# Mutating a minibinder against a Natronobacterium DUF7344 protein

The target is a DUF7344 domain-containing protein from Natronobacterium.

Target sequence: MCNDAIEFDTLLDLCRHVRRRVVLGVFIDRSESTTVTALAEAVVEHDCDASATPRTGRTNATIALSHRHLPKLDSAGLLEYDSTNHLVTPTSTFDRWKPQIGAIVEADPELETPIDL

Starting binder sequence: SYEVELAFNKDEDDGKEILEVFLNHFDENDNFLAYVYFAIEYKDDDDLKYMIEGAKKAEKVAKEMIRNNPEKREYFKIMLEMAKEFIKELEAQQ

Predicted structure:
């Protein structure tokens, strides 16, 4: 079994959370490194219901991405999460699974694709 | 002793109900200075116990960061003090 590939069931598990679908959707048309803050803004725009303040919503989305979602995607090898520089970069494994990721994100009726920054 | 914005978010991931806890520290000009964050799995009777356990883990992390990052000591001291005060408030509710 190849150490650098993930199984489809693992990909499906990673895609179960809407915030992870938004993050993955950002990289469908992008290969460059993207900041955690930019990803958090995409999450707030597509997933977040209204919070009392936009500052709180964006700040808390950034924190949750950093502690839960980005480590999970990095651990699986789909994205490289540089927590020191706050940068996220798609990997060759992402590129291999891009058609499947795109299909999953597009199938979500609650997301409008493409997900733009 | 310091001003903190407390927020909670109920979430679900991996078939588990999760409560995310955010303590955010802003200065008088709304600059974001520091945060304490942890998540607990929902359990009907023991949320306070698990919140205390989560906050104590955050305190331990802050102490380790102070020890391991002397040039960033003042930043991690803010996080440590935030975690300590939150633990104190939670323990007062027991």

All structures and binding effects described here are predicted by computation, not measured at the bench.

## Round 1: Y37L

Y37L comes out far behind the starting design in the prediction. Tyr37, on the binder's third strand, lies against Ile63 and His67 of a target helix. With leucine there, the binder has no reliable placement on the target. Leucine is still hydrophobic, so the loss may reflect its shorter reach or the missing flat ring.

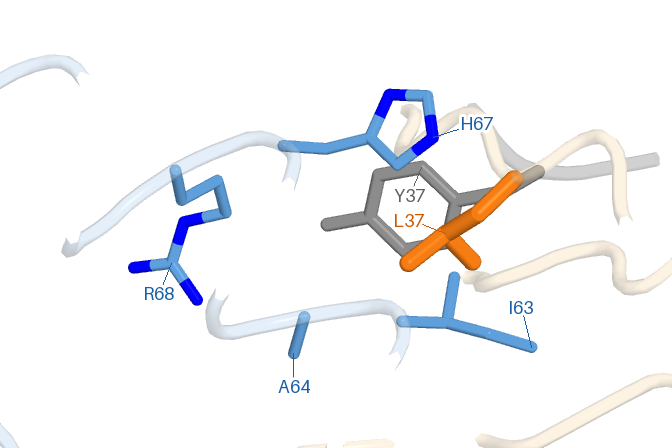
Y37L laid onto the earlier pose near target Ile63, Ala64, His67 and Arg68, with the old side chain gray, the new one orange and target residues blue. Each close-up shows one of several predicted models, with close polar atoms joined by dashes; a bond that most other predictions lack is treated as absent in the text.

## Round 2: Y37T

The prediction puts Y37T far behind the starting design. Threonine offers a hydroxyl but is much too short to cover target Ile63 and His67 as tyrosine does, and again no convincing complex forms. Together with leucine, this suggests that the site needs a large ring.

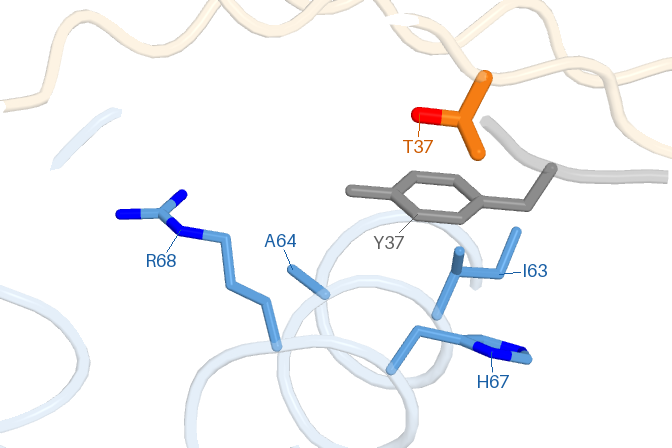
Y37T beside target Ile63, Ala64, His67 and Arg68.

## Round 3: F32V

F32V comes out ahead in the prediction and becomes the best design so far. Phe32, also on the binder's third strand, rests on target Thr59, and valine keeps that contact. Elsewhere, binder Phe26 now reaches Thr59 too, while binder Glu5 settles against target Thr56 and binder Ile18 against target Arg68. Valine suits a β-strand, and its smaller size probably lets the sheet sit more snugly on the helix.

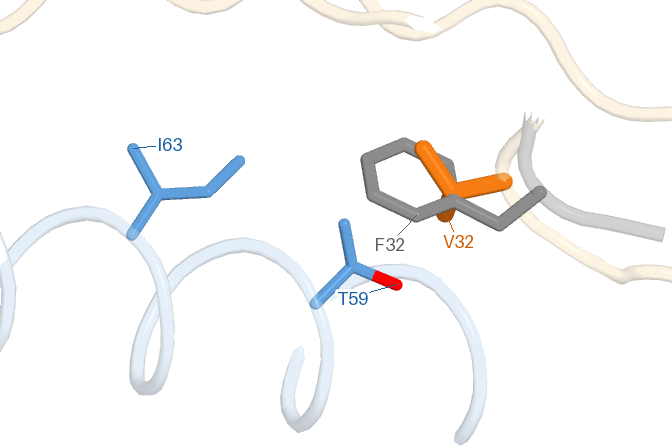
F32V with target Thr59 and Ile63.

## Round 4: D30S

With D30S, the binder falls far behind the F32V design in the prediction. Asp30, on the third strand, leans against target Arg55 and forms a salt bridge with it. Serine is small and polar but uncharged, and the variant has no trustworthy pose. That points to the charge pair as an important anchor.

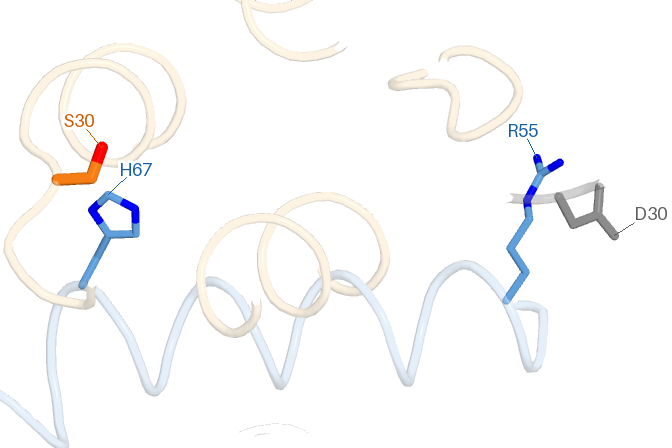
D30S laid onto the earlier pose, with target Arg55 and His67.

## Round 5: D11N + D30L

D11N + D30L lands far behind the best design so far in the prediction. Asp11, on the binder's first strand, touches and hydrogen-bonds to target His17 and forms salt bridges with Arg19 and Arg68. Asparagine keeps its shape without the charge, while Leu30 removes the acid facing target Arg55. The model cannot place this binder with confidence. Since replacing Asp30 was already costly alone, the share due to Asn11 is unknown.

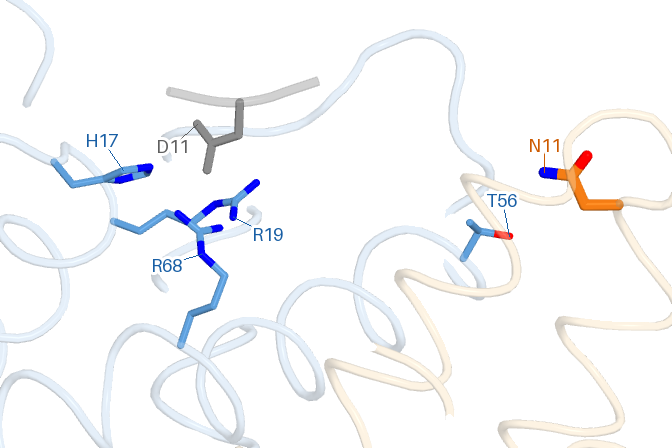
D11N laid onto the earlier pose, with target His17, Arg19, Thr56 and Arg68.

## Round 6: E12H + F22L

In the prediction, E12H + F22L ends up far behind. Binder Glu12, on the first strand, only grazes target His17, whereas Phe22, on the second, sits against target Asn60 and Ile63. No dependable pose remains. Losing the aromatic surface is a plausible cause, but so is losing an acid near a basic patch, and the pair cannot separate them.

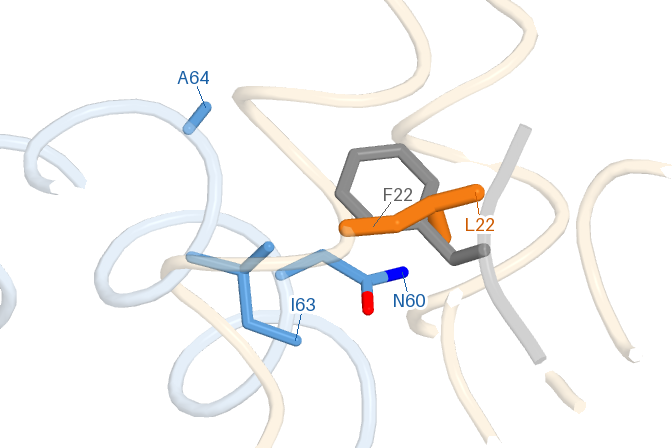
F22L laid onto the earlier pose, with target Asn60, Ile63 and Ala64.

## Round 7: E12D

E12D also comes out far behind in the prediction. Aspartate keeps the charge and is just one methylene shorter, yet the binder no longer docks convincingly. Glu12's faint contact with target His17 does not explain so large an effect.

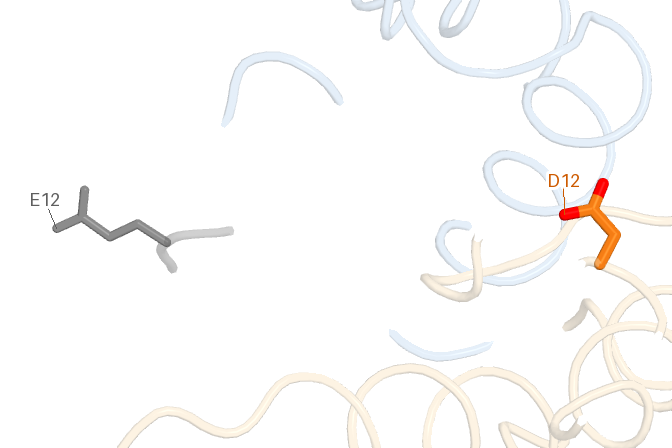
E12D laid onto the earlier pose, with no target residue close enough to draw.

## Round 8: E12G + Y37F

The prediction places E12G + Y37F behind the best design so far. Binder Gly12 has no lasting contact with the target. Phe37 retains tyrosine's contacts with target Ile63 and His67 and adds Arg68. Meanwhile binder Glu5 loses its salt bridge to target Arg55 and its packing against Thr56, and binder Asp13 comes away from target His17.

The pose survives here, unlike with Leu37 or Thr37, which supports the value of a ring. Either mutation could account for the setback.

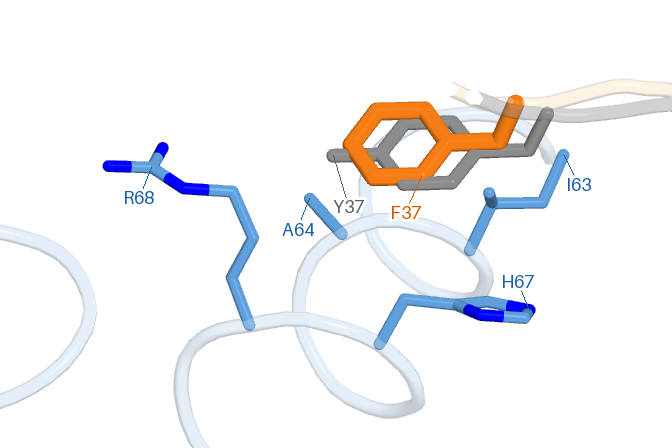
Y37F with target Ile63, Ala64, His67 and Arg68.

## Round 9: L33V

L33V comes out about level in the prediction, so the F32V design stays in place. Binder residue 33 makes no sustained target contact as either leucine or valine. Neighbours in a strand point to opposite faces, which probably explains why valine matters at position 32 and changes little here.

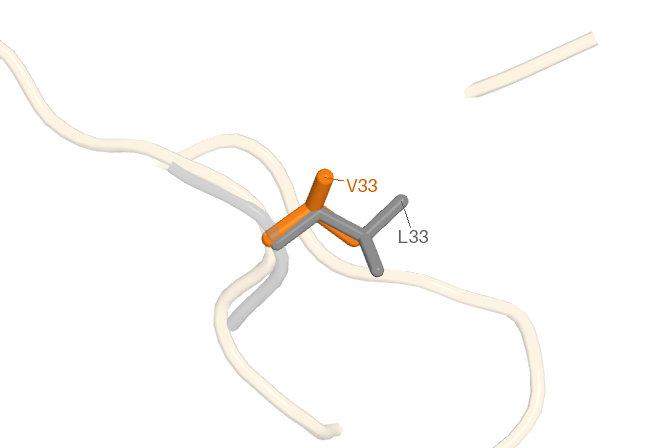
L33V, with no target residue near enough to draw.

## Round 10: D11N + E20L

D11N + E20L finishes far behind in the prediction. Glu20, on the binder's second strand, lies along target Arg68 and, like Asp11, forms salt bridges with both Arg19 and Arg68. The mutations neutralize both acids, and the model finds no credible complex. Leucine could touch an arginine's aliphatic stem but cannot pair with its charge. The cluster appears important, though neither acid is tested alone.

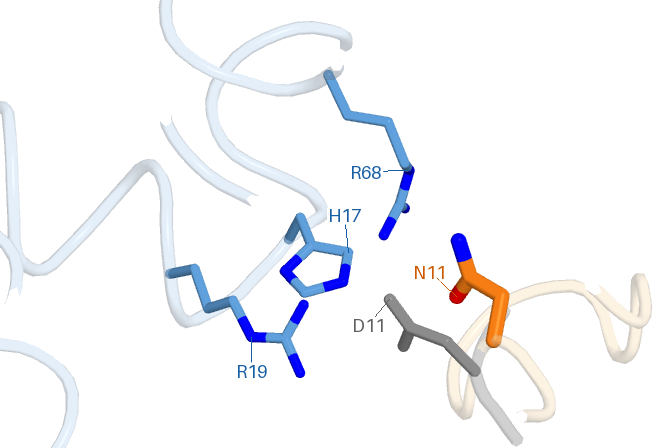
D11N laid onto the earlier pose, with target His17, Arg19 and Arg68.

## Round 11: E20K + D30E

For E20K + D30E, the prediction is again far behind the best design so far. Binder Lys20 brings a positive charge to where glutamate paired with target Arg19 and Arg68. Binder Glu30 keeps the charge facing target Arg55 but lengthens the side chain. The binder's placement becomes uncertain. Repulsion at position 20 is the obvious suspect, although Glu30 may also fit poorly.

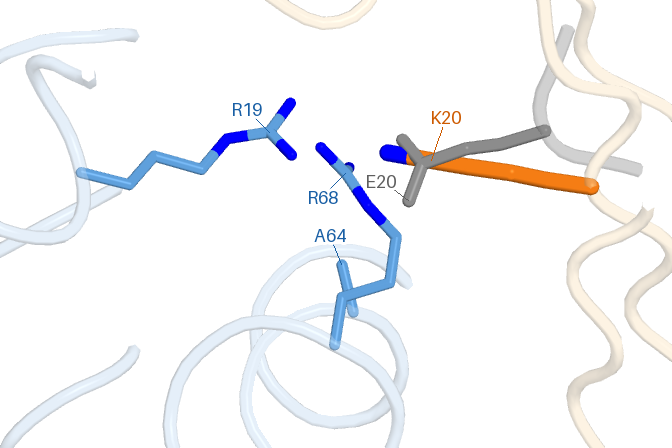
E20K laid onto the earlier pose, with target Arg19, Ala64 and Arg68.

## Round 12: D11E + D13V

D11E + D13V comes out behind in the prediction. Binder Glu11 keeps the hydrogen bond to target His17 and the salt bridge to Arg19, but loses Arg68 and approaches the like-charged target Asp47. Binder Asp13, on the first strand, lay against His17 and paired with target Arg20 and Arg68, whereas valine merely brushes His17.

Binder Tyr37 gains a hydrogen bond to Arg68, but binder Ile18 and Glu20 stop packing against it, and binder Asp14 ends up near the target's own Asp13. Poorer charge matching probably underlies the result.

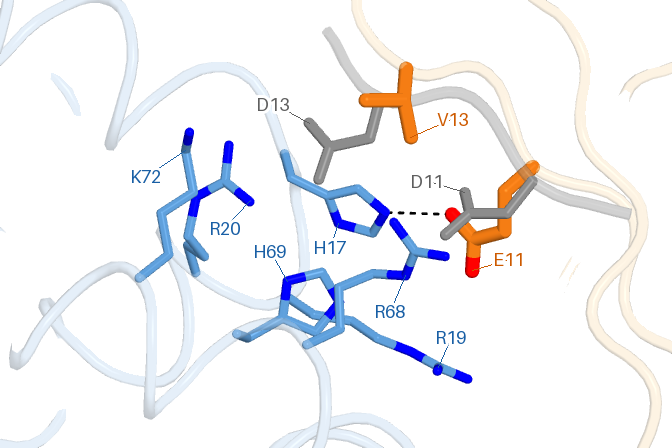
D11E + D13V with target His17, Arg19, Arg20, Arg68, His69 and Lys72.

## Round 13: A7S + M65E

A7S + M65E comes out ahead in the prediction, and both mutations join F32V in the best design so far. Ala7, on the binder's first strand, hardly reaches target Asn60, while serine's hydroxyl forms a hydrogen bond with it. Binder Phe22 also gains contact with target Ala64.

Position 65, in the binder's first helix, has no persistent target contact before or after. The hydrogen bond is the more visible explanation, but Glu65 could contribute through the fold or the overall charge.

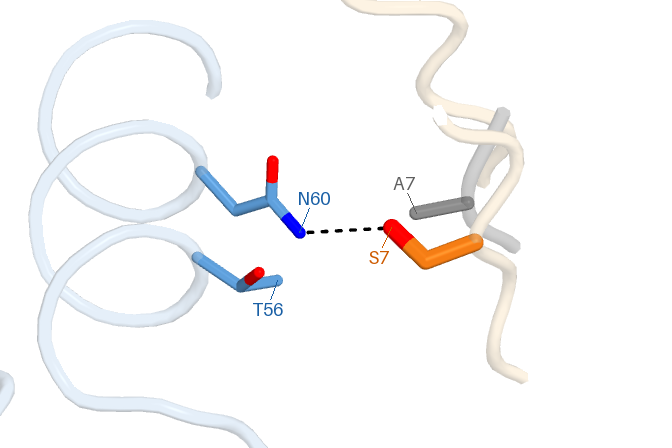
A7S with target Thr56 and Asn60.

## Round 14: D13Q + D14N

The prediction leaves D13Q + D14N far behind the new best design. Binder Asp13 loses its contact with target His17 and its salt bridges to Arg20 and Arg68, and the glutamine instead touches the target's Asp13. In the adjoining binder loop, Asp14 paired with target Lys72, but asparagine finds no steady partner.

The pose shifts: binder Glu5 lets go of target Arg55 and Thr56, and binder Glu3 takes up a hydrogen bond to Thr56. Neutral amides seem unable to stand in for this pair of acids.

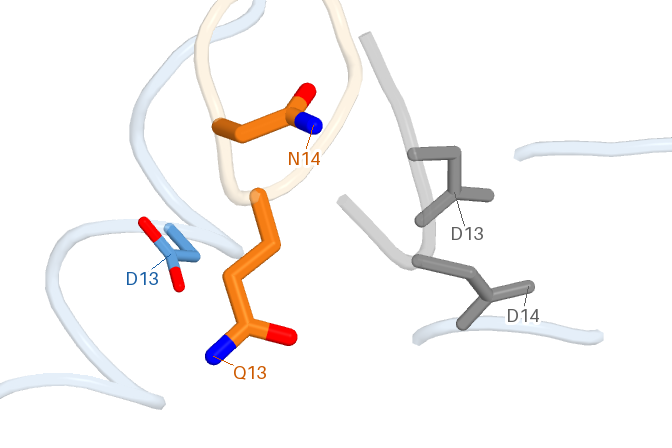
D13Q + D14N near target Asp13, with the old binder laid onto the new pose.

## Round 15: S7E + F76Y

S7E + F76Y drops far behind in the prediction. Binder Glu7 gives up serine's hydrogen bond to target Asn60 and pairs with Arg19, close to the negatively charged target Asp49. Binder Glu5 loses its packing against target Thr56, and binder Glu12 loses a salt bridge to target Arg16.

Position 76, in the binder's second helix, has no regular target contact with either ring. A long acid may be a poor fit at position 7, though an effect of Tyr76 on the fold cannot be excluded.

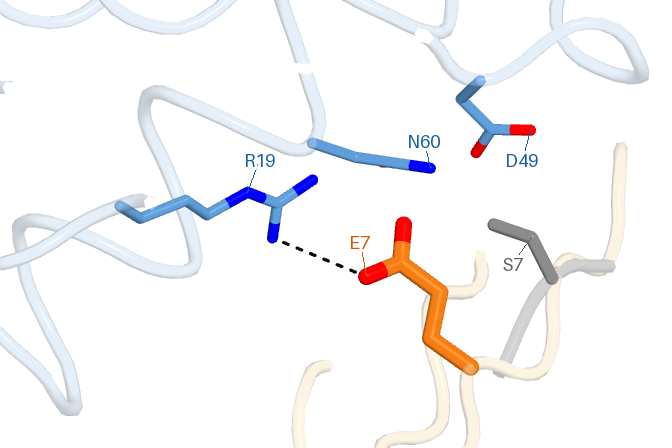
S7E with target Arg19, Asp49 and Asn60, with the old binder laid onto the new pose.

## Round 16: N9S

N9S comes out far behind in the prediction. Asn9, on the binder's first strand, only skims target Arg19, while serine hydrogen-bonds to target Arg68. Binder Glu3 gains a hydrogen bond to target Thr56, and binder Glu12 a backbone-mediated one to target Arg16.

However, binder Glu5 loses its hold on target Arg55 and Thr56, and the Asp13 residues of the two chains bring like charges together. The new hydrogen bonds apparently come with a less favorable seating of the whole strand.

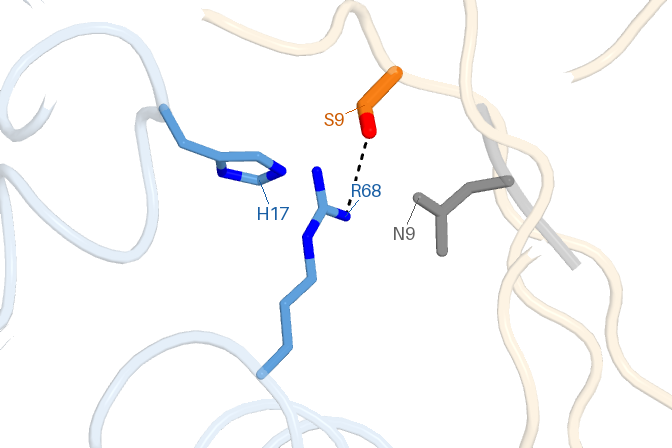
N9S with target His17 and Arg68, with the old binder laid onto the new pose.

## Round 17: E3F

The prediction has E3F far behind the best design so far. Glu3, near the start of the binder's first strand, forms a salt bridge with target Arg55. Phenylalanine replaces that charge with a hydrophobic ring, and no well-defined complex results. As with D30S, the likely lesson is that Arg55 needs its acidic partners.

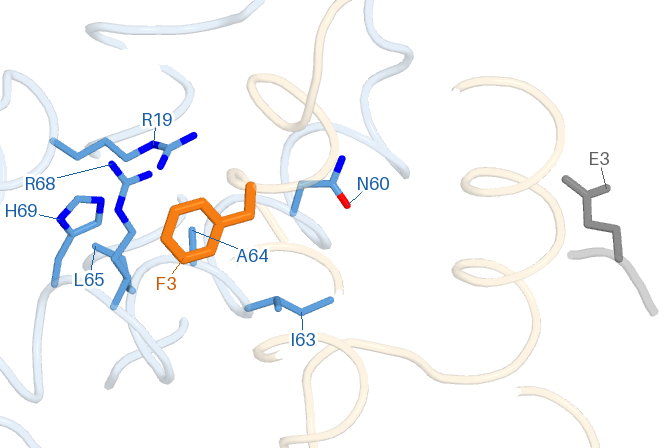
E3F laid onto the earlier pose, with target Arg19, Asn60, Ile63, Ala64, Leu65, Arg68 and His69.

## The overall best design

The best design carries A7S + F32V + M65E. It comes out far ahead of the start in the prediction, with a confidently modelled interface.

Final binder sequence: SYEVELSFNKDEDDGKEILEVFLNHFDENDNVLAYVYFAIEYKDDDDLKYMIEGAKKAEKVAKEEIRNNPEKREYFKIMLEMAKEFIKELEAQQ

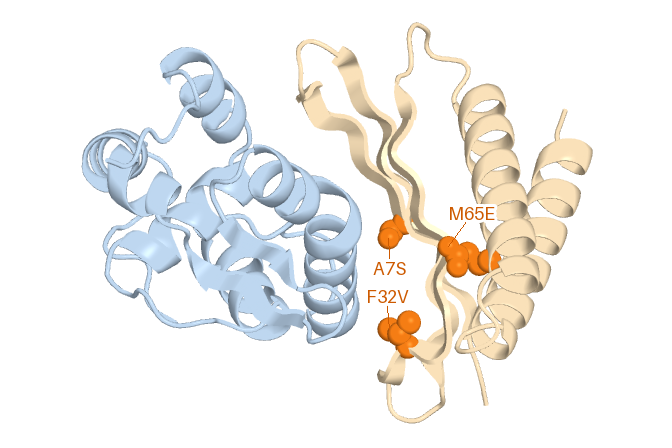
The final complex, with the target pale blue, the binder pale orange and the side chains that differ from the start as orange spheres.

## What this target wants from a binder

The predictions favor a sheet that covers the target helix from Thr59 to His67 with aromatic side chains. Binder Phe22 contacts target Asn60, Ile63 and Ala64, Tyr35 and Tyr37 cover Ile63 and His67, and Phe26 meets Arg55 and Thr59. Position 37 appears to need a ring, while compact valine is preferred to phenylalanine at position 32. Target Asn60 takes hydrogen bonds from the small polar binder residues Ser7 and Asn24, although serine's benefit is seen only together with Glu65.

Around this centre, the predictions favor acids. Binder Glu3, Glu5 and Asp30 surround target Arg55, with Glu5 also holding Thr56. At the other end, binder Asp11, Glu12, Asp13, Asp14 and Glu20 engage target Arg16, His17, Arg19, Arg20, Arg68 and Lys72. Single mutations support Glu3, Glu12 and Asp30 directly, while the evidence for the others comes from paired mutations or contacts.

For predicted binding, avoid neutralizing or reversing those charges, replacing Tyr37 with a smaller nonaromatic residue, or bringing acids near target Asp13, Asp47 and Asp49. Even conservative changes at binder Asn9 and Glu12 fare poorly, and a new hydrogen bond or salt bridge is no advantage in these models when it comes with the loss of Glu5's grip on the target.